# Shaping a nanobody against a bacterial YdhG-like protein

The starting design is a 118-residue nanobody that rests all three of its binding loops on a bacterial YdhG-like domain-containing protein.

Target: MRTLLIAPYFMAMEDDRKLTAPNESHESLFDSVRPAARQRLEAIQAIVEQRVTDAERCVSYGMPAFRKKKIFFYFASFKNHIGIYPPVTEPAALVNELGPYRGLKGNLIFPHGEPLPIDLIGRVADALARQYAQEANA

Starting nanobody: ELQLVESGGGLVQAGGSLTVSCAASGFTPIFAFEGWSRQAPGKERELVAMITLPGRAYYEDTVKGRFTISRDNAKNTLYLQMNSLKPEDTAMYYCARYVIAPSGKLYWGQGTQVTVSG

Modelled complex:
Amino acid sequence: MRTLLIAPYFMAMEDDRKLTAPNESHESLFDSVRPAARQRLEAIQAIVEQRVTDAERCVSYGMPAFRKKKIFFYFASFKNHIGIYPPVTEPAALVNELGPYRGLKGNLIFPHGEPLPIDLIGRVADALARQYAQEANA
Amino acid sequence: ELQLVESGGGLVQAGGSLTVSCAASGFTPIFAFEGWSRQAPGKERELVAMITLPGRAYYEDTVKGRFTISRDNAKNTLYLQMNSLKPEDTAMYYCARYVIAPSGKLYWGQGTQVTVSG
Repeated sequence: MRTLLIAPYFMAMEDDRKLTAPNESHESLFDSVRPAARQRLEAIQAIVEQRVTDAERCVSYGMPAFRKKKIFFYFASFKNHIGIYPPVTEPAALVNELGPYRGLKGNLIFPHGEPLPIDLIGRVADALARQYAQEANA
Repeated sequence: ELQLVESGGGLVQAGGSLTVSCAASGFTPIFAFEGWSRQAPGKERELVAMITLPGRAYYEDTVKGRFTISRDNAKNTLYLQMNSLKPEDTAMYYCARYVIAPSGKLYWGQGTQVTVSG
């Protein structure tokens, strides 16, 4: 049975549908951005792997991501910034420190023309990894 | 509460064009992807087009080149521009939006009818 009509999980699940997305990896997605943006994405990739050593690279909905049991960290380059998802909601001290980078919905925005706060992003990765371990017990 | 409302359907002659829209109201979370499905009488609902958070668009083969998905984040509105319409495009068109993890919730609209005559 084709399950394309129950779209989201089947769109995400490497279905052999005729949608024309190529096989995607961090490398292939990074190949499609400008060299300067690529370097920033690679720096983010490195700090996440350094801080969350059991994280696995994956791609979800055309975005580079990391998972343990569940995906906990998405990052992508946009025209004017790099975005990081999902929103960080704890701890409060980190949330306050992220204030200059938070969008209206809590996602993080790092303009291409400004220094990338790599160590802060590493702490974001730690926090998000911890959040998902707690939510997995619920 | 998030609500999705499609509009813009109607009757159009073969070869014609039509744009359908899907407005979101209420609190709008971050969506991992948004898309359009359709269901013709007596057929299963099928995915037509999808656009991801970064903006990559994906299309069912039978509509590729004729349909264009787009969105306006300021208006929380998703669009499907349909060109070179054929009678077999006749269907109820539904928008869907999928909230990014960890929520993972899928929302559907009520649908808007597109009828292609001739």

Numbering runs sequentially along each chain, without an antibody scheme. The loops converge on target Y61, which meets binder A32 and F33 from CDR1, T52 from CDR2 and Y98 from CDR3. Binder I30, L53 and I100 gather around a second target tyrosine, Y85, while binder R56 forms a salt bridge with target E24.

The structures here are computed, so every effect on binding is a prediction, not a measurement. Each round compares a variant with the running best from which it is made.

## The loops around target Y85

Round 1. Binder I100, in CDR3, lies against Y74 and Y85 on the target's strands. Say we make I100F: gain, loss, or no real change in binding?

Prediction: No real change, so the start remains the running best.

The ring keeps both tyrosines and reaches target P86, but binder A101 and P102 each give up a contact. The gains and losses may cancel.

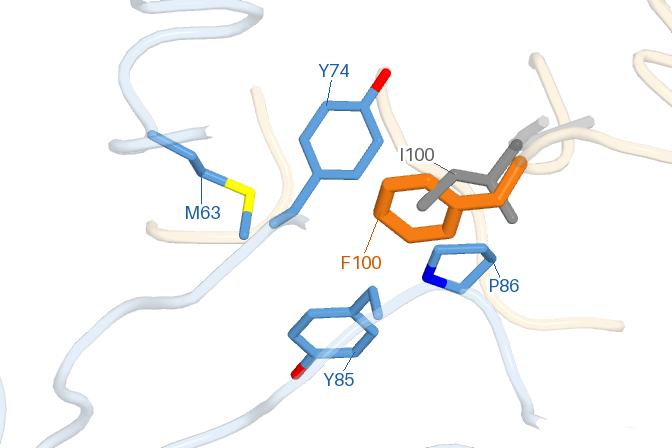
I100F beside target Y74, Y85 and P86, with the old side chain gray, the new one orange and target residues blue. Throughout, dashed lines are the polar contacts of just the one model drawn; the text goes by what most predictions agree on, which may be fewer bonds.

Round 2. Binder P29, in CDR1, only grazes target K105. If our budget covers only variants that improve binding, does P29D qualify?

Prediction: It doesn't; computed binding goes down.

No reliable pose emerges. Proline restricts the backbone, so its value may lie in shaping the loop.

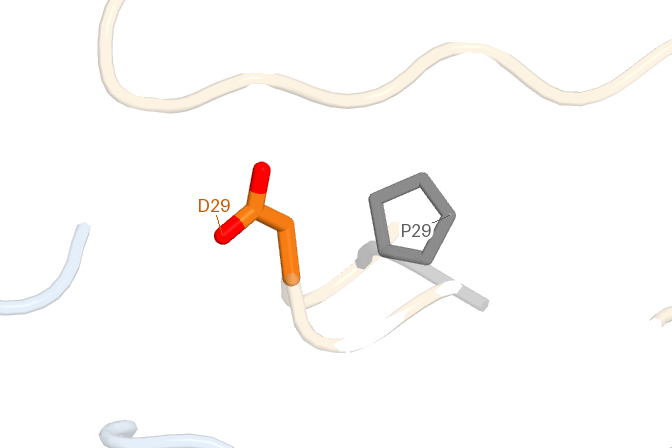
P29D, with no target residue near enough to be drawn.

Round 3. Binder A101, in CDR3, touches target Y74. How does A101D compare with the running best in affinity?

Prediction: It outperforms the running best, and D101 is carried forward.

The nanobody shifts, bringing both D101 and I100 against target P86. No salt bridge appears to explain the gain; perhaps aspartate suits a partly exposed spot or favors a useful loop shape.

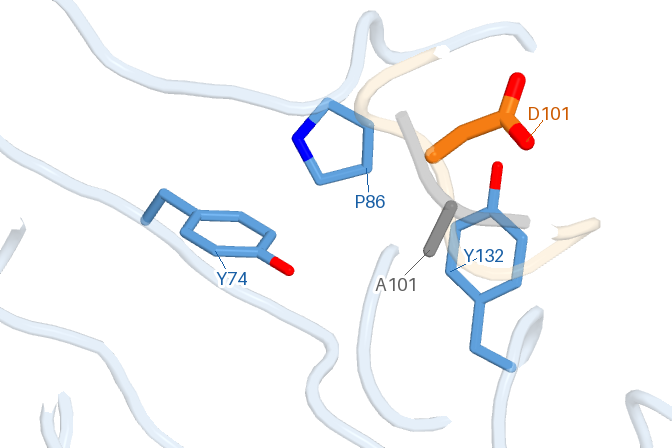
A101D with target Y74, P86 and Y132.

## CDR3 and the target's helices

Round 4. Binder Y98, in CDR3, now only brushes target Y61. Suppose we introduce Y98K: does binding rise, fall or hold?

Prediction: It rises, and K98 joins the running best.

In a shifted pose, the lysine donates a hydrogen bond to the backbone of target M13 and forms a salt bridge with target D16. A flexible, positive side chain plausibly reaches polar partners that the ring cannot.

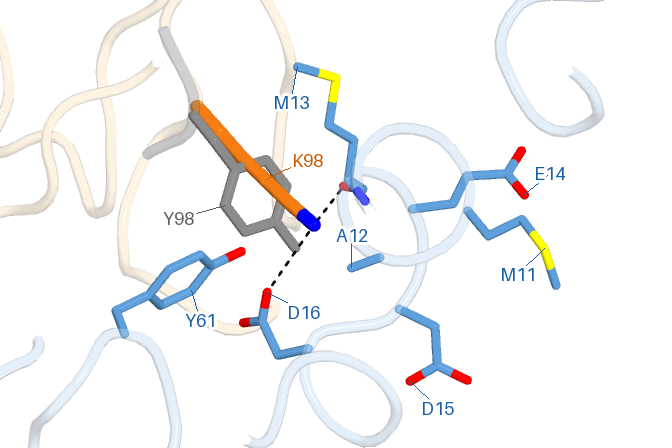
Y98K with target M13, D16 and Y61.

Round 5. Binder A57, in CDR2, has no steady partner, while P102, in CDR3, rests on target K70 and Y132. Does A57T + P102S earn a place among variants that improve binding?

Prediction: It does; modelled binding goes up, and both substitutions stay.

The S102 backbone hydrogen-bonds to target K70 and Y132, and the serine also bonds to target E135. T57 still lacks a partner, making serine the likelier contributor, though neither is tested alone. As the pose shifts, binder M50 and A96 meet target M13. The K98 salt bridge disappears, so it seems dispensable.

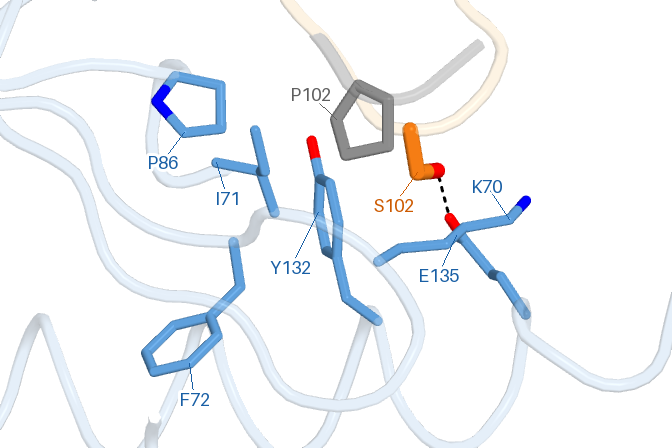
P102S with target K70, Y132 and E135.

## Around target Y61 and Y85

Round 6. Binder F33 touches target M13 and Y61, binder R56 holds target L19 and E24, and binder I100 lies on target Y74 and Y85. How does the affinity of F33S + R56Y + I100T compare with the running best?

Prediction: It falls far short.

The variant has no dependable pose. Trading two hydrophobic side chains for small polar ones while removing a charge probably strips away too much, but the blame cannot be divided.

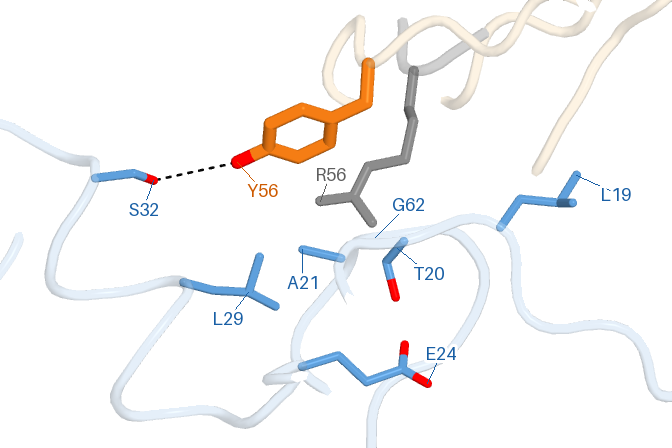
R56Y with target L19, E24 and G62.

Round 7. Binder F33 sits against target M13 and Y61. In CDR3, D101 skims target P86 and Y132, and L106 covers target M13 and E14. Say we build F33N + D101L + L106M: gain, loss, or no real change?

Prediction: A large loss of binding.

The pose is too uncertain to read. Disturbing two of target M13's partners could be costly, as could replacing the aspartate with a greasy residue.

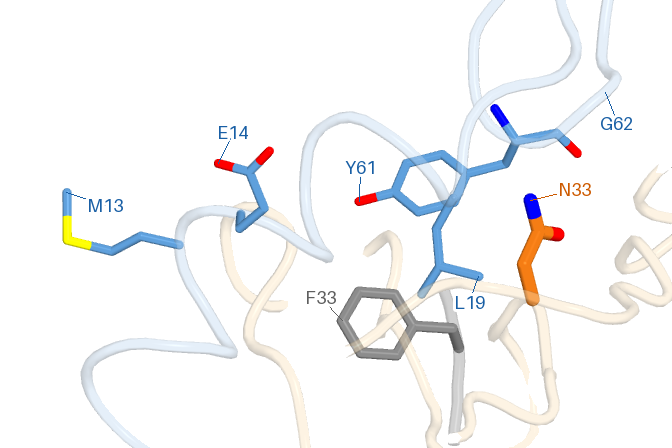
F33N with target M13, L19 and Y61.

Round 8. Binder I30, in CDR1, nestles among target Y85, K105 and N107. With funds only for stronger binders, does I30F qualify?

Prediction: It doesn't; expected binding drops sharply.

Phenylalanine keeps the same neighbors, but the nanobody moves. Binder T28 loses its hydrogen bond to target K105, and binder M50 and P54 part from target M13 and F78, respectively. The larger ring seems to fit only at the expense of contacts elsewhere.

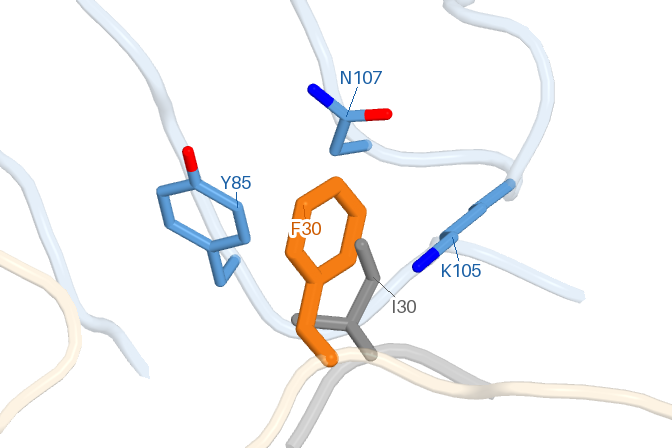
I30F with target Y85, K105 and N107.

Round 9. Binder F33 still meets target M13 and Y61, binder D101 grazes target P86 and Y132, and binder L106 touches target M13 and E14. Where does F33Y + D101N + L106T stand against the running best?

Prediction: It falls short in affinity.

Y33 touches target L19 and Y61, N101 settles against target P86 and Y132, and T106 has no steady contact. Reduced cover on target M13 may explain the decline, along with the lost backbone hydrogen bond between binder S102 and target Y132.

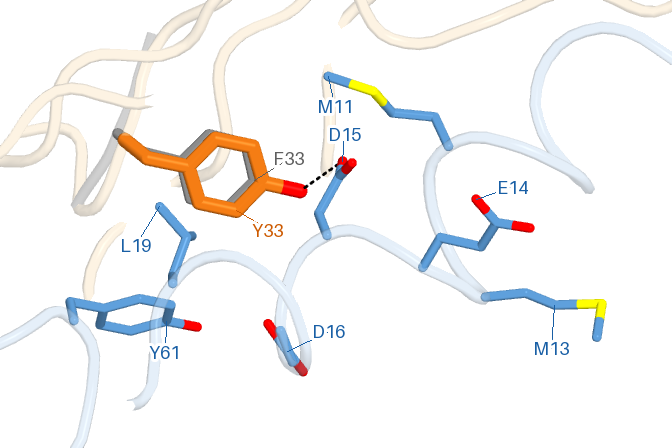
F33Y with target M13, L19 and Y61.

## CDR2 and its neighbors

Round 10. Binder R56 pairs with target E24, and both leans on target L19 and hydrogen-bonds to its backbone. If we put in R56W, does binding gain, lose or stay level?

Prediction: It loses.

The tryptophan instead touches target R2 and G62, bonding to the glycine's backbone. The pose shifts, and binder L47, M50 and A96 leave target M13. A neutral ring cannot replace the salt bridge, and its new contacts apparently do not compensate.

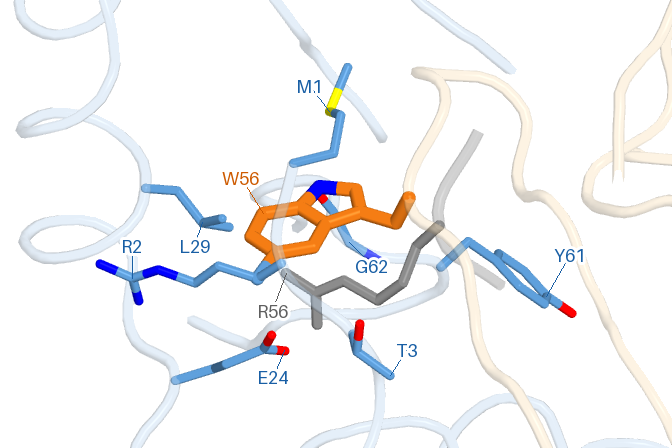
R56W with target R2, E24 and G62.

Round 11. Binder P54 rests on target M63 and F78, binder K98 now hydrogen-bonds to target Y61, and binder D101 brushes target P86 and Y132. Does P54V + K98H + D101F make the cut for improved binding?

Prediction: It doesn't; computed binding falls steeply.

With no trustworthy pose, contacts cannot explain this. A looser CDR2, a shorter reach at 98 and an exposed ring at 101 are all possible causes.

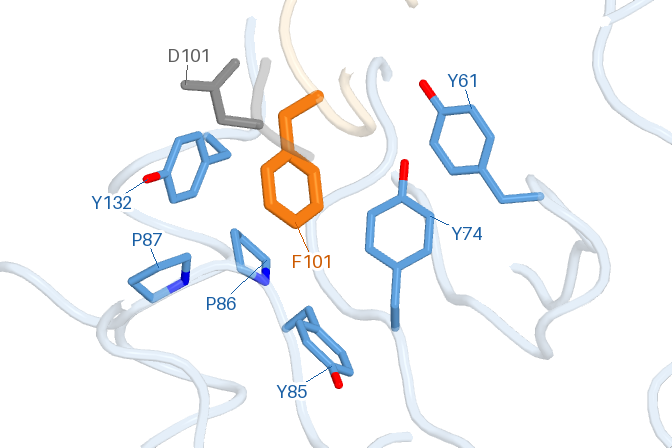
D101F with target Y74, P86 and Y132.

Round 12. Binder F33 contacts target M13 and Y61, binder T52 contacts target L19 and Y61, and binder I100 contacts target Y74 and Y85. How does F33L + T52L + I100M measure up in affinity?

Prediction: It outperforms the running best, and all three substitutions are carried forward.

L33 keeps both partners, L52 lies against target Y61, and M100 spans target Y61, Y74, Y85 and P86. These aliphatic side chains may fit more closely around the tyrosines, outweighing losses such as binder T28's hydrogen bond to target K105. The credit belongs to the set.

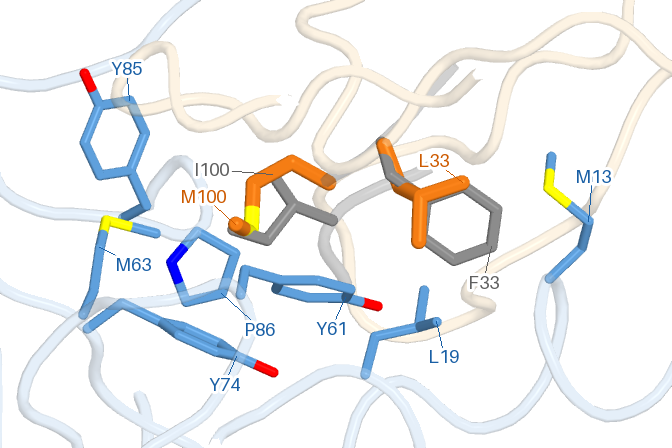
I100M and F33L with target M13, Y61, Y74 and Y85.

## The target's aromatic strand surface

Round 13. Binder Y58, in CDR2, lies on target L19 and bonds to its backbone, while binder M100 stretches across target Y61, Y74, Y85 and P86. Say we engineer Y58E + M100W: gain, loss, or no real change?

Prediction: A large loss of binding.

No convincing pose is found. Glutamate may be a poor neighbor for target L19, tryptophan may crowd the tyrosines, or both.

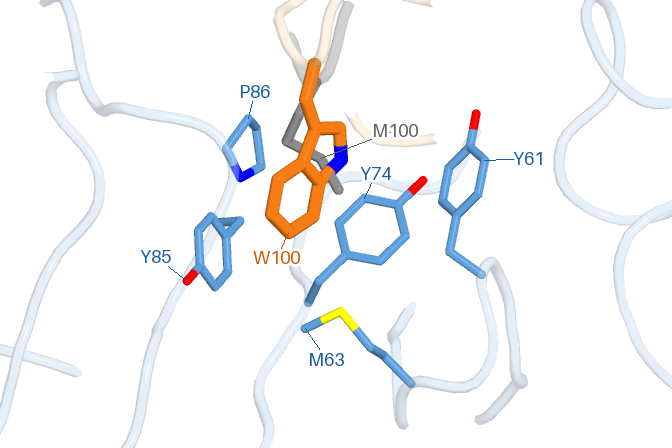
M100W with target Y61, Y74, Y85 and P86.

Round 14. Binder I30 touches target Y85, K105 and N107, and binder M100 touches target Y61, Y74, Y85 and P86. If only improvements get funded, does I30V + M100I qualify?

Prediction: It doesn't; modelled binding is about flat, and the running best stands.

Valine keeps the same partners, while isoleucine holds just target Y74 and Y85. Unless the two effects offset each other, methionine's extra reach seems to matter little.

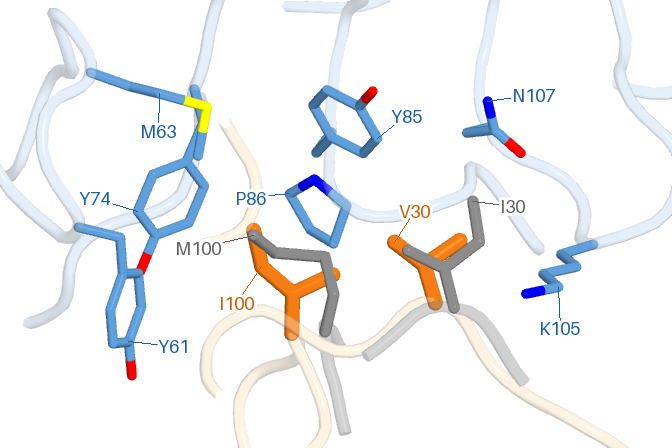
M100I and I30V with target Y74, Y85, K105 and N107.

Round 15. Binder L53, in CDR2, sits among target M63, F78 and Y85, and binder D101 lightly meets target P86 and Y132. How does L53V + D101W compare with the running best?

Prediction: It falls far short in affinity.

The shorter valine no longer reaches target Y85. W101 lies on target P86 and P87, while binder M100 loses target Y61 and P86, and binder S102 loses its backbone bond to target Y132. Either a gap at 53 or a distorted CDR3 could be responsible.

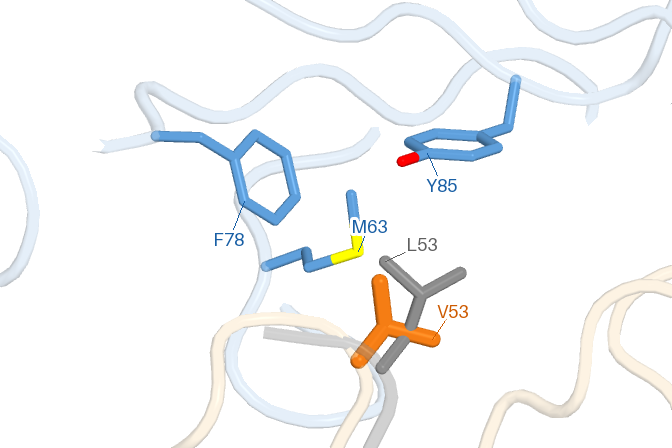
L53V with target M63, F78 and Y85.

Round 16. Binder D101 makes only glancing contact with target P86 and Y132. Suppose we make D101I alone: does binding rise, fall or hold?

Prediction: It falls.

Isoleucine presses against both residues and makes a backbone hydrogen bond to target Y61. However, binder S102 comes away from target Y132, and binder M100 from target P86. Closer packing at 101 seems to cost its neighbors more than it adds.

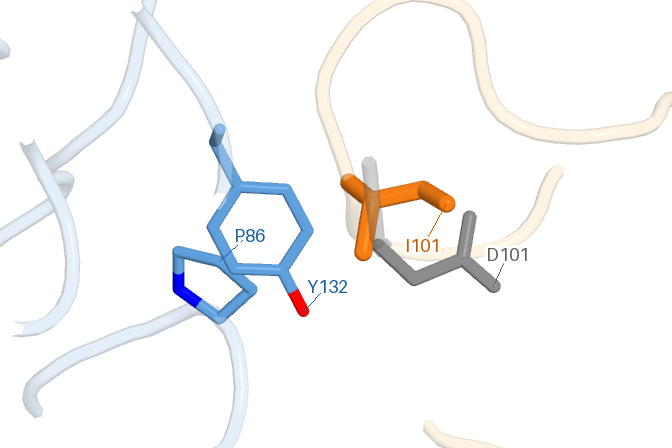
D101I with target P86 and Y132.

## The whole interface

The overall best comes from round 12. It carries F33L + T52L + A57T + Y98K + I100M + A101D + P102S and is predicted to bind far better than the start, with a confidently modelled interface.

Final nanobody: ELQLVESGGGLVQAGGSLTVSCAASGFTPIFALEGWSRQAPGKERELVAMILLPGRTYYEDTVKGRFTISRDNAKNTLYLQMNSLKPEDTAMYYCARKVMDSSGKLYWGQGTQVTVSG

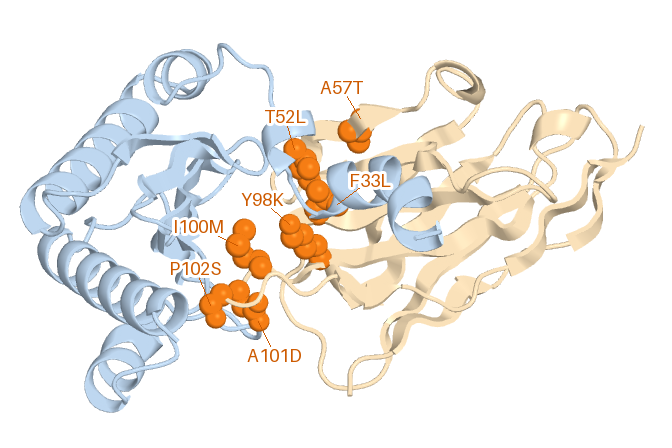
The final complex, with the target pale blue, the binder pale orange and side chains that differ from the start as orange spheres.

The predictions favor medium-sized hydrophobic side chains around target Y61, Y74 and Y85, supplied by binder positions 30, 33, 52, 53 and 100. Position 100 appears to accept isoleucine, methionine or phenylalanine, whereas 30 does best without a ring. Target M13 anchors a second nonpolar patch, covered by binder L33, L47, M50 and L106.

Around this core, the models prefer polar partners: binder R56 for target E24, binder Y58 for the backbone of target L19, binder K98 for target Y61, and binder S102 for target Y132 and E135. They also favor binder P29 and D101, although both make little contact.

The clearest things to avoid, each predicted to weaken binding on its own, are aspartate at binder position 29, phenylalanine at 30, tryptophan at 56 and isoleucine at 101. Small polar residues at 33, tryptophan at 100 and other large hydrophobic residues at 101 also look unfavorable, though that evidence comes only from combined substitutions.